Side-chain replacements in a minibinder against the ribonuclease P protein component

The starting design was an 86-residue minibinder that laid its sheet and first helix against an arginine-rich face of the ribonuclease P protein component. All structures and binding effects here were computed, not measured.

Target sequence: MLARPTRLTRGDDYRFVVRRGARCAGTHTVTHVVLTDEPRRARFGFIVSKRVGNAVTRNTVRRRLKAVCAEALPDVRTGADVVIRVLPSAATASFQELRAEVTRCLARRSSAASERSETERAVRTGQSE

Starting binder: NEERKENEKLVDALIDAFTKLDEEKFIKLFKKLRKRGVIIQVFFDGDEVLFLAFDSDGDVLGAFFTEDLSEEEIEKLKEMVKKAEQ

The two are predicted to dock like this:
Amino acid sequence: MLARPTRLTRGDDYRFVVRRGARCAGTHTVTHVVLTDEPRRARFGFIVSKRVGNAVTRNTVRRRLKAVCAEALPDVRTGADVVIRVLPSAATASFQELRAEVTRCLARRSSAASERSETERAVRTGQSE
Amino acid sequence: NEERKENEKLVDALIDAFTKLDEEKFIKLFKKLRKRGVIIQVFFDGDEVLFLAFDSDGDVLGAFFTEDLSEEEIEKLKEMVKKAEQ
Repeated sequence: MLARPTRLTRGDDYRFVVRRGARCAGTHTVTHVVLTDEPRRARFGFIVSKRVGNAVTRNTVRRRLKAVCAEALPDVRTGADVVIRVLPSAATASFQELRAEVTRCLARRSSAASERSETERAVRTGQSE
Repeated sequence: NEERKENEKLVDALIDAFTKLDEEKFIKLFKKLRKRGVIIQVFFDGDEVLFLAFDSDGDVLGAFFTEDLSEEEIEKLKEMVKKAEQ
């Protein structure tokens, strides 16, 4: 469960992240990330549209995504602001599917790890030859 | 809990009226929700619209995002929001 300090609670912040954030689209979600230098834990917001289903379904998907983000929080850069838009297909997605694509997007957009991995692989390939 | 469920139901109906360009129903629901303390924010940026509804604690009651709207659709939606805010 995401603690209160790790939640986006202002519409202006949601708007900024959706407009200016780096986008990473999965099958069931679109993750938007803004990186800041602010000395605070990452914050998360969720946009679960009406097309996902009734209130029960939307709350279930929201709870699942909150759990995914809470699990990923230690690996997300401090000062990151994250908004996750939930697509209609998420209504029938498994928890594991949601976790896989969201964690992939968070790693890609809120970490330097993919940049180091590409550099390390390129060096390894050159050395092998 | 019961108040949140009712607000979520009303926000769902509001977003539905918004997406269907149903001006009369949109204005009615918008004003009803404002009287119930629900904060409604609509952001227009180019061909994109972000629609958010919050309770007094800042938790999201409903949200809608879309893109690739025509200029005509954007103009109509802006008119609907302007009238609802009056």

The binder's Phe43, Leu50, Leu52 and Phe54 covered the target helix bearing Gly11, Tyr14 and Arg15. Binder Ala63 and Phe65 reached the target's sheet at Ile47 and Arg85, respectively. Around these contacts, binder Asp12, Asp45 and Asp59 formed salt bridges with target Arg58, Arg19 and Arg7. Each mutant was made from the best design so far, called the parent.

1. Asp12Leu+Glu48Asp+Phe65Trp+Glu67Ser changed the partner of target Arg58, two glutamates grazing target Arg23, and the ring against target Val18 and Arg85. The predicted effect on binding was very detrimental. No reliable pose emerged, though losing a salt bridge and enlarging the ring may both have mattered.

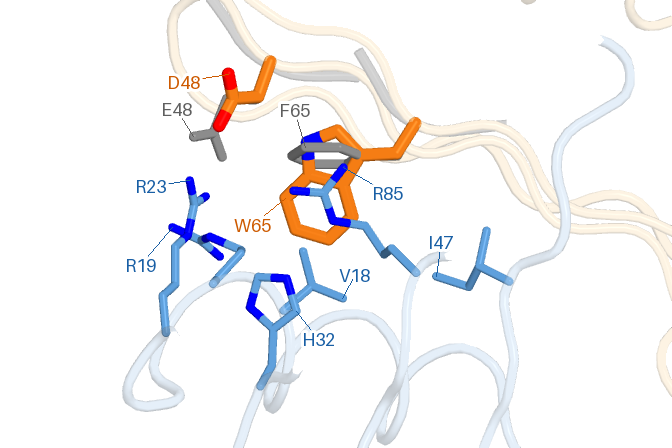
Phe65Trp and Glu48Asp overlaid on the parent's pose near target Val18, Arg23 and Arg85, with old side chains gray, new ones orange and target residues blue. Throughout, dashed lines are the polar contacts of just the one model drawn; the description keeps to bonds found in a majority of the models.

2. Glu8Arg+Phe43Val replaced a glutamate that brushed target Ala55 and Asn59 and a ring lying on target Gly11, Asp12 and Arg15. The computed expectation was weaker binding. The mutant could not be placed with confidence; valine probably covered less of the helix, and arginine added positive charge near a basic surface.

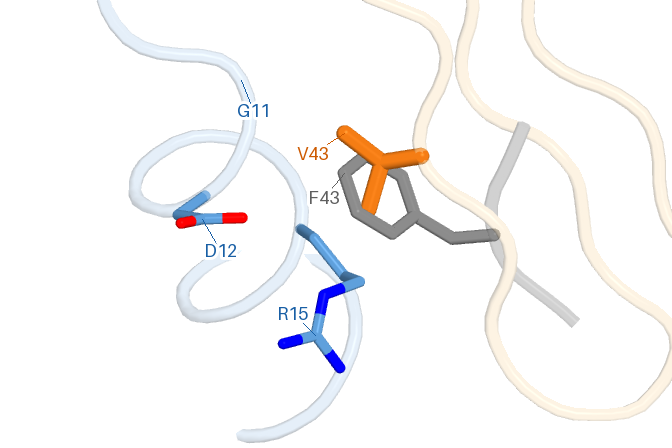
Phe43Val beside target Gly11, Asp12 and Arg15.

3. Glu8Tyr+Phe54Leu+Val60Met+Ala63Tyr altered the same peripheral glutamate and residues resting on target Gly11, Tyr14 and Ile47. As for binding, the set was predicted to hurt badly. The pose was uncertain, but tyrosine may have been too bulky where alanine had met the target's strand.

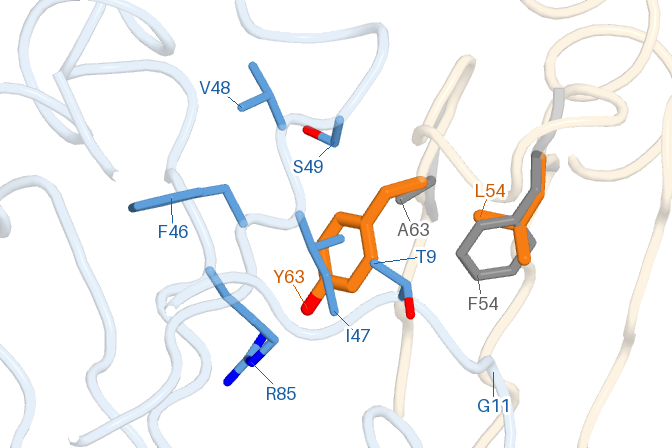
Ala63Tyr and Phe54Leu overlaid on the parent's pose near target Gly11 and Ile47.

4. Asp12Tyr+Phe43Gln+Leu52Thr replaced the acid paired with target Arg58 and two hydrophobic residues over target Gly11, Tyr14 and Arg15. Due to these replacements, the modelled interaction was severely undermined. No dependable placement was found, and the more polar side chains plausibly made a poorer cover for the helix.

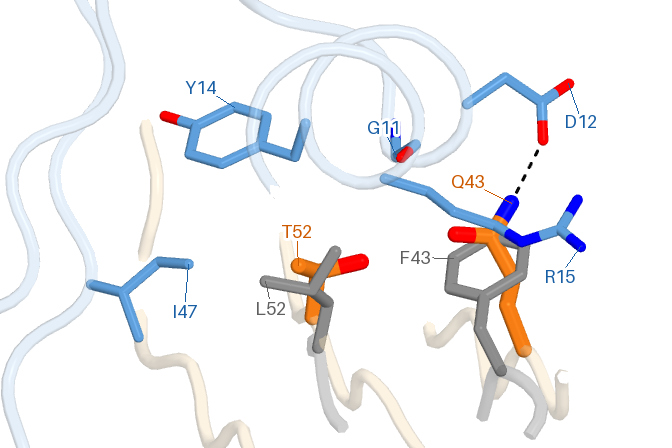
Phe43Gln and Leu52Thr beside target Gly11, Tyr14 and Arg15.

5. Phe43Ser+Phe54Arg+Glu67Gly removed both rings around target Gly11 and a glutamate skimming target Arg23. Grafting these onto the parent greatly loosened its predicted grip. The new contacts were unresolved, although lost aromatic packing and extra positive charge were likely costs.

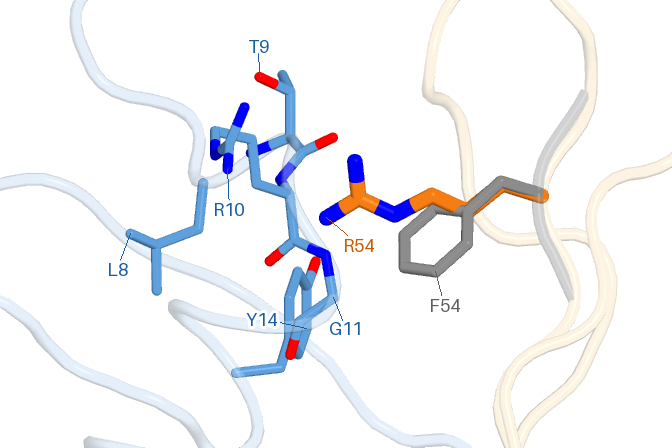
Phe54Arg overlaid on the parent's pose near target Arg10, Gly11 and Tyr14.

6. Arg4Lys+Asp12Glu+Gln41Asn+Asp45Glu changed an arginine near the like-charged target Arg62, the acids paired with target Arg58 and Arg19, and a glutamine hydrogen-bonded to the backbone of target Gly11. The predicted verdict was a much improved binder, which became the parent. The pose shifted: binder Glu45 bridged target Arg15 and Arg19, Glu12 held target Arg58, and Glu48 gained target Arg85, while binder Lys4 and Asn41 made little or no contact. Longer acids may have reached the arginines more comfortably, but no replacement was tested alone.

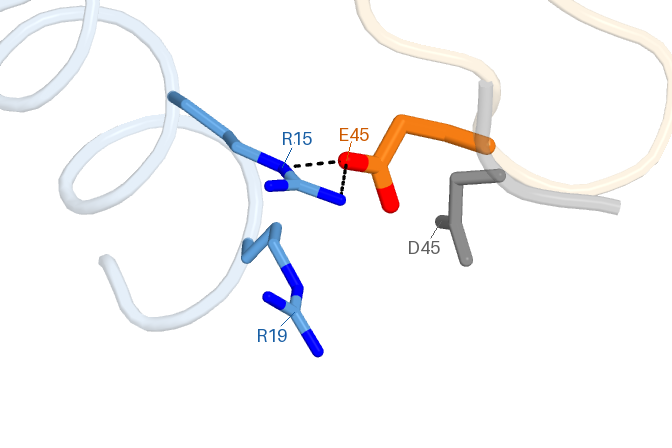
Asp45Glu beside target Arg15 and Arg19, with the earlier binder overlaid on the mutant's pose.

7. Lys4Glu+Glu45Asp+Phe65Tyr replaced a lysine without a steady contact, the acid bridging target Arg15 and Arg19, and a ring now against target Ile47, Val48, Ser49 and Arg85. The effect on computed binding was strongly unfavorable. With no trustworthy pose, the shorter acid and the added hydroxyl both remained suspects.

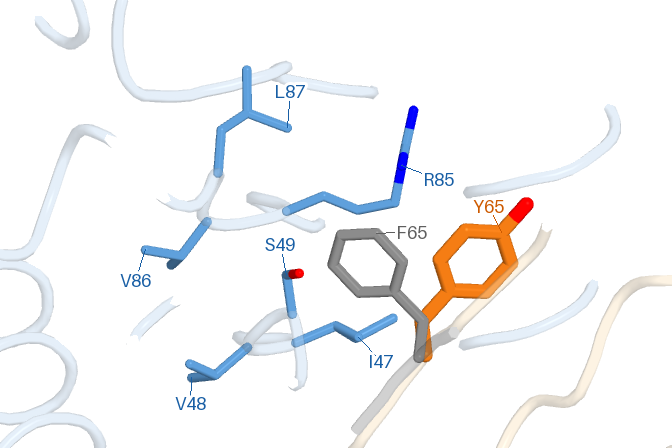
Phe65Tyr beside target Ile47, Ser49 and Arg85.

8. Leu50Thr+Ala63Phe changed two residues touching target Ile47, with the alanine also sharing a backbone hydrogen bond with target Val48. The expectation was far weaker binding. No convincing pose was obtained; a large ring may have pushed the paired strands apart while threonine offered less hydrophobic surface.

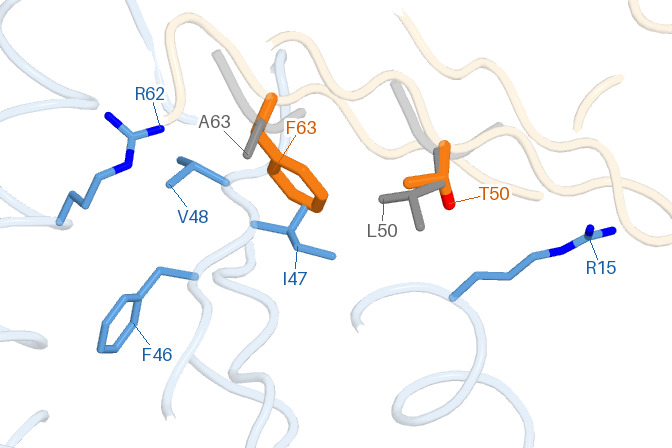
Ala63Phe and Leu50Thr overlaid on the parent's pose near target Ile47 and Val48.

9. Lys4Arg+Ile15Ala+Leu77Gln trimmed an isoleucine lying against target Lys50 and changed two residues with no lasting target contact. For binding, this set was predicted to help, and it was carried forward. Binder Ala15 only grazed target Lys50, but Val60 regained target Tyr14, and hydrogen bonds joined the binder's Ala63 backbone to target Arg62 and Glu67 to target Ser49. The replaced residues' own contacts did not explain the gain; the binder may have settled differently.

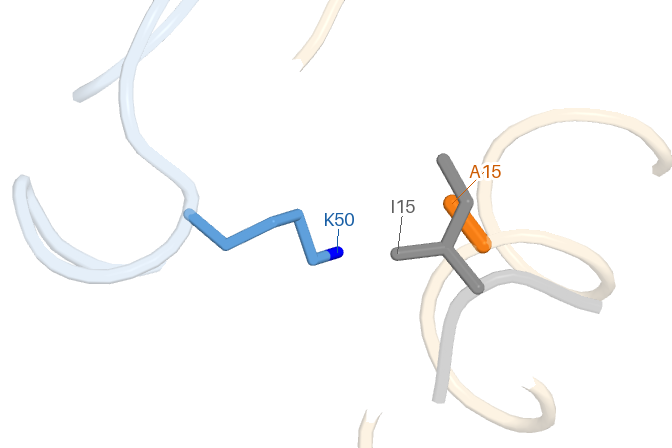
Ile15Ala beside target Lys50.

10. Phe43Gln+Glu48Val+Gly58Leu replaced the ring on target Gly11 and Arg15, the acid paired with target Arg85, and a glycine near target Leu8 and Thr9. With these changes, the predicted interaction was greatly undermined. Binder Gln43 kept only target Arg15, Val48 had no steady partner, and Leu58 made only glancing contact. The lost salt bridge and reduced helix coverage probably shared the blame.

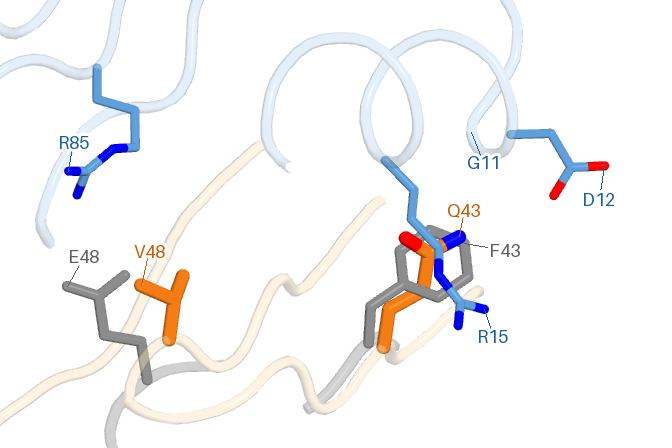
Phe43Gln and Glu48Val beside target Gly11, Arg15 and Arg85.

11. Glu12Asp+Ala15Tyr+Thr19Val+Phe65Tyr altered the acid on target Ala55 and Arg58, two residues brushing target Lys50, and the ring against the target's sheet. Adding these to the parent sharply loosened its modelled grip. Binder Tyr15 leaned on target Lys50, but binder Asp12 lost its contacts and Tyr65 lacked the backbone hydrogen bonds to target Val48 and Lys50. Shorter reach and disturbed strand pairing were plausible causes.

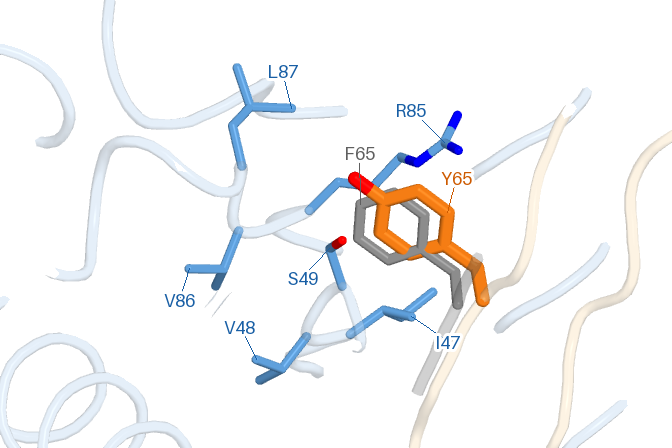
Phe65Tyr beside target Ile47, Val48 and Arg85.

12. Glu45Gln+Leu52Lys changed the acid bridging target Arg15 and Arg19 and the leucine over target Gly11 and Tyr14. The computed verdict was a badly impaired binder. It had no well-defined pose, perhaps because neutralizing an acid and putting lysine in a packing position both suited this basic helix poorly.

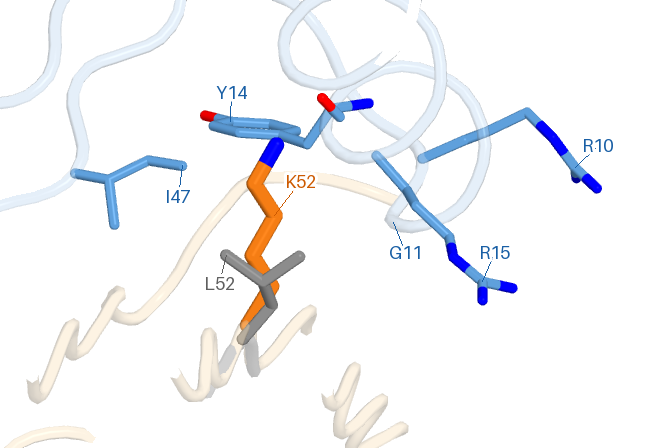
Leu52Lys overlaid on the parent's pose near target Gly11, Tyr14 and Arg15.

13. Glu12Asn+Thr19Val+Phe43Ser+Gly46Asp replaced the partner of target Arg58, a threonine near target Lys50, the ring on target Gly11 and Arg15, and a loop glycine without steady contact. The predicted effect was highly detrimental. Binder Val19 met target Lys50, but Asn12 offered target Arg58 only a hydrogen bond, binder Ser43 and Asp46 were unengaged, and Glu45 lost target Arg15. Weaker charge pairing and an uncovered helix likely contributed.

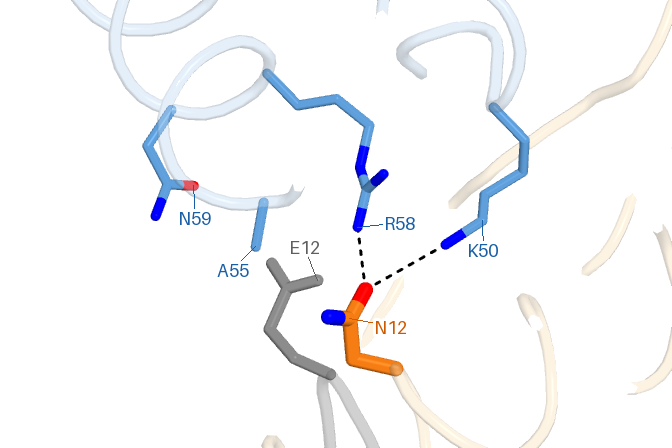
Glu12Asn beside target Ala55 and Arg58.

14. Ala15Tyr+Glu45Asp enlarged the residue grazing target Lys50 and shortened the acid on target Arg15 and Arg19. The pair was expected to weaken binding. Binder Asp45 lost its salt bridges, and Tyr15 settled on target Lys50 as binder Asp16 and Phe64 lost hold of that lysine. Either the short acid or the intruding ring could have been responsible.

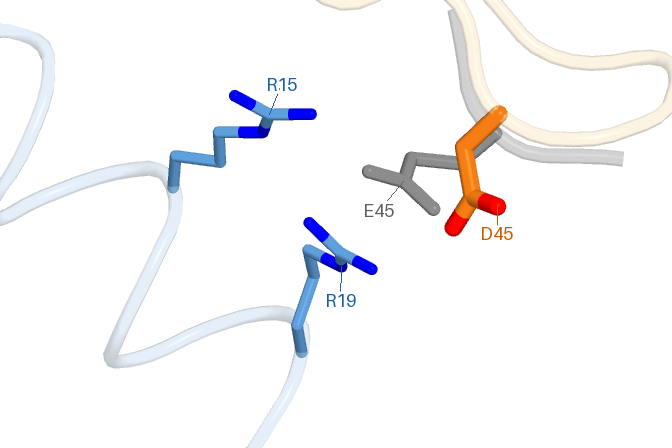
Glu45Asp beside target Arg15 and Arg19.

15. Asn41Asp+Phe54Tyr+Ala63Glu+Phe65Gln changed an asparagine near target Gly11, the ring over target Thr9, Arg10, Gly11 and Tyr14, and two residues paired with the target's strand. In binding terms, the set was predicted to hurt greatly. Binder Tyr54 hydrogen-bonded to the backbone of target Gly11, Glu63 formed a salt bridge with target Arg62, and Gln65 hydrogen-bonded to target Arg85. These polar gains apparently failed to repay reduced packing and the lost backbone bond between binder position 63 and target Val48.

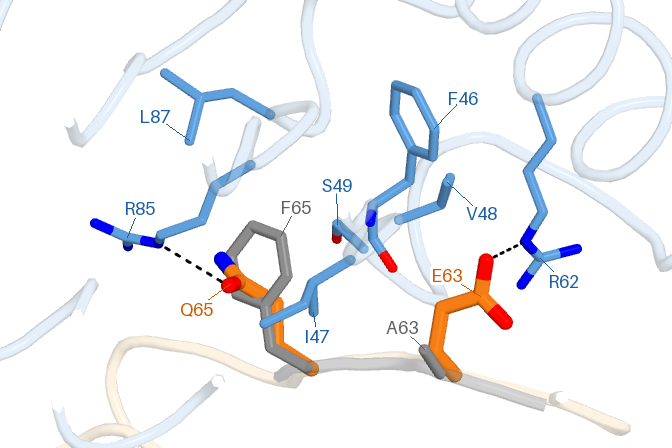
Phe65Gln and Ala63Glu beside target Ile47, Arg62 and Arg85.

16. Leu50Phe+Phe65Met replaced a leucine on target Ile47 and the ring touching target Ile47, Val48, Ser49, Arg85 and Val86. Due to this pair, the modelled interaction was reinforced, and the mutant became the parent. Binder Phe50 spanned target Val18, Ile47 and Arg85, while Met65 reached target Leu87 and kept the backbone pairing, although Glu45 lost target Arg15. A larger ring beside a flexible methionine may have filled this patch better, but their contributions were not separated.

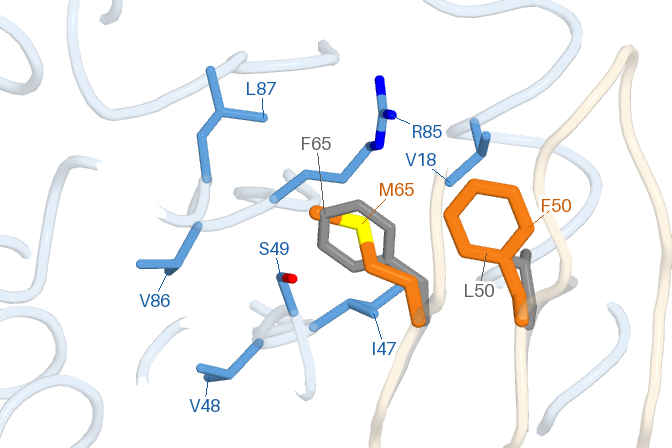
Phe65Met and Leu50Phe beside target Val18, Ile47, Arg85 and Leu87.

17. Val11Leu+Phe64Tyr+Met65Phe+Glu67Gly changed a noncontacting valine, the ring on target Lys50 and Arg58, the methionine reaching target Leu87, and a glutamate engaging target Ser49, Arg51 and Pro88. Grafting these onto the parent loosened its predicted grip. Binder Tyr64 kept the same partners and Phe65 traded target Leu87 for Val48 and Val86, while Gly67 scarcely reached target Arg51. Losing the glutamate's salt bridge and hydrogen bond was a likely cost.

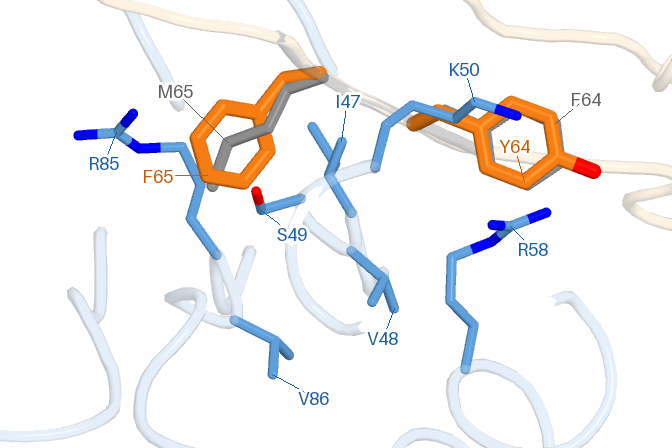
Met65Phe and Phe64Tyr beside target Ile47, Lys50, Arg58 and Arg85.

18. Glu12Asp+Ala15Tyr+Thr19Val+Met65Phe altered the acid on target Ala55 and Arg58, two residues skimming target Lys50, and the methionine on the target's sheet. The predicted verdict was a much poorer binder. Binder Asp12 kept the salt bridge but left target Ala55, Tyr15 met target Lys50, Phe65 missed target Leu87, and Glu67 left target Pro88. These modest changes did not readily explain so large a decline.

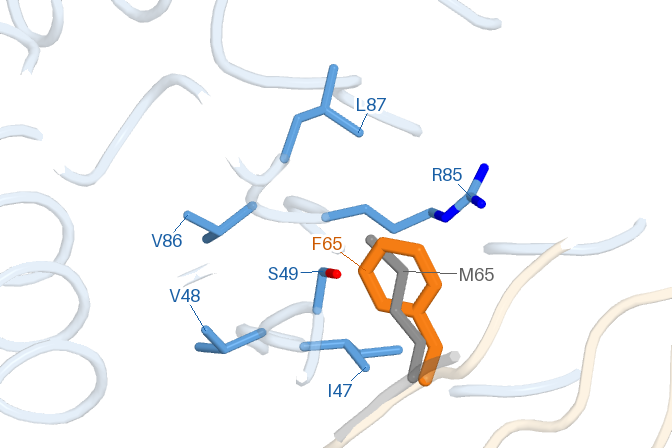
Met65Phe beside target Ile47, Arg85 and Leu87.

19. Leu52Tyr+Phe54Glu+Gly58Arg+Ala63Met replaced two residues on target Tyr14, a glycine near target Thr9, and the alanine paired with target Val48. The computed effect on binding was detrimental. Binder Tyr52 and Glu54 left target Tyr14 and contacted target Gly11, while binder Arg58 sat against the like-charged target Arg10. Binder Met63 touched target Tyr14 and Ile47 but lost its backbone hydrogen bonds. Repulsion and poorer strand pairing probably outweighed the new contacts.

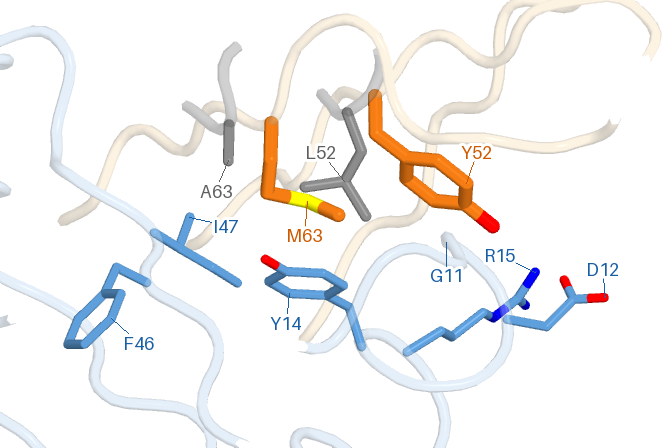
Ala63Met and Leu52Tyr beside target Gly11, Tyr14 and Ile47.

The best design was mutant 16, predicted to bind far better than the start through a confidently modelled interface. It carried Asp12Glu+Ile15Ala+Gln41Asn+Asp45Glu+Leu50Phe+Phe65Met+Leu77Gln, position 4 having returned to arginine.

Final binder: NEERKENEKLVEALADAFTKLDEEKFIKLFKKLRKRGVIINVFFEGDEVFFLAFDSDGDVLGAFMTEDLSEEEIEKQKEMVKKAEQ

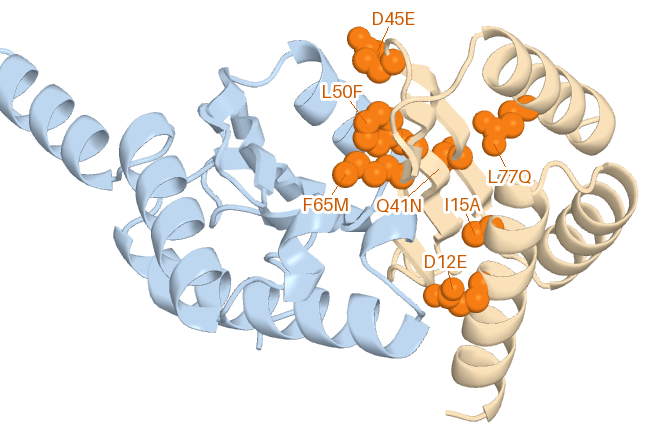
The final complex, with the target pale blue, the binder pale orange and side chains that differ from the start as orange spheres.

The predictions favored a binder that paired a strand with the target's backbone at Val48 and Lys50 and packed hydrophobic side chains alongside. On the binder, that meant a small Ala63, a nonpolar Met65 together with an aromatic Phe50 around target Ile47, and Phe64 against target Lys50 and Arg58. Binder Phe43, Leu52 and Phe54 supplied a hydrophobic cover for the target helix from Gly11 to Val18.

Around this core, the predictions favored acids: binder glutamates at 12, 45, 48 and 67 for target Arg58, Arg19, Arg85 and Arg51, respectively, supported by binder aspartates at 16, 59 and 68. They disfavored mutants that shortened or neutralized those glutamates, put polar residues in the hydrophobic cover, enlarged position 63, placed tyrosine at 15 or 65, or added positive charge facing the target. Because replacements always came in groups, each single-position preference remained an inference.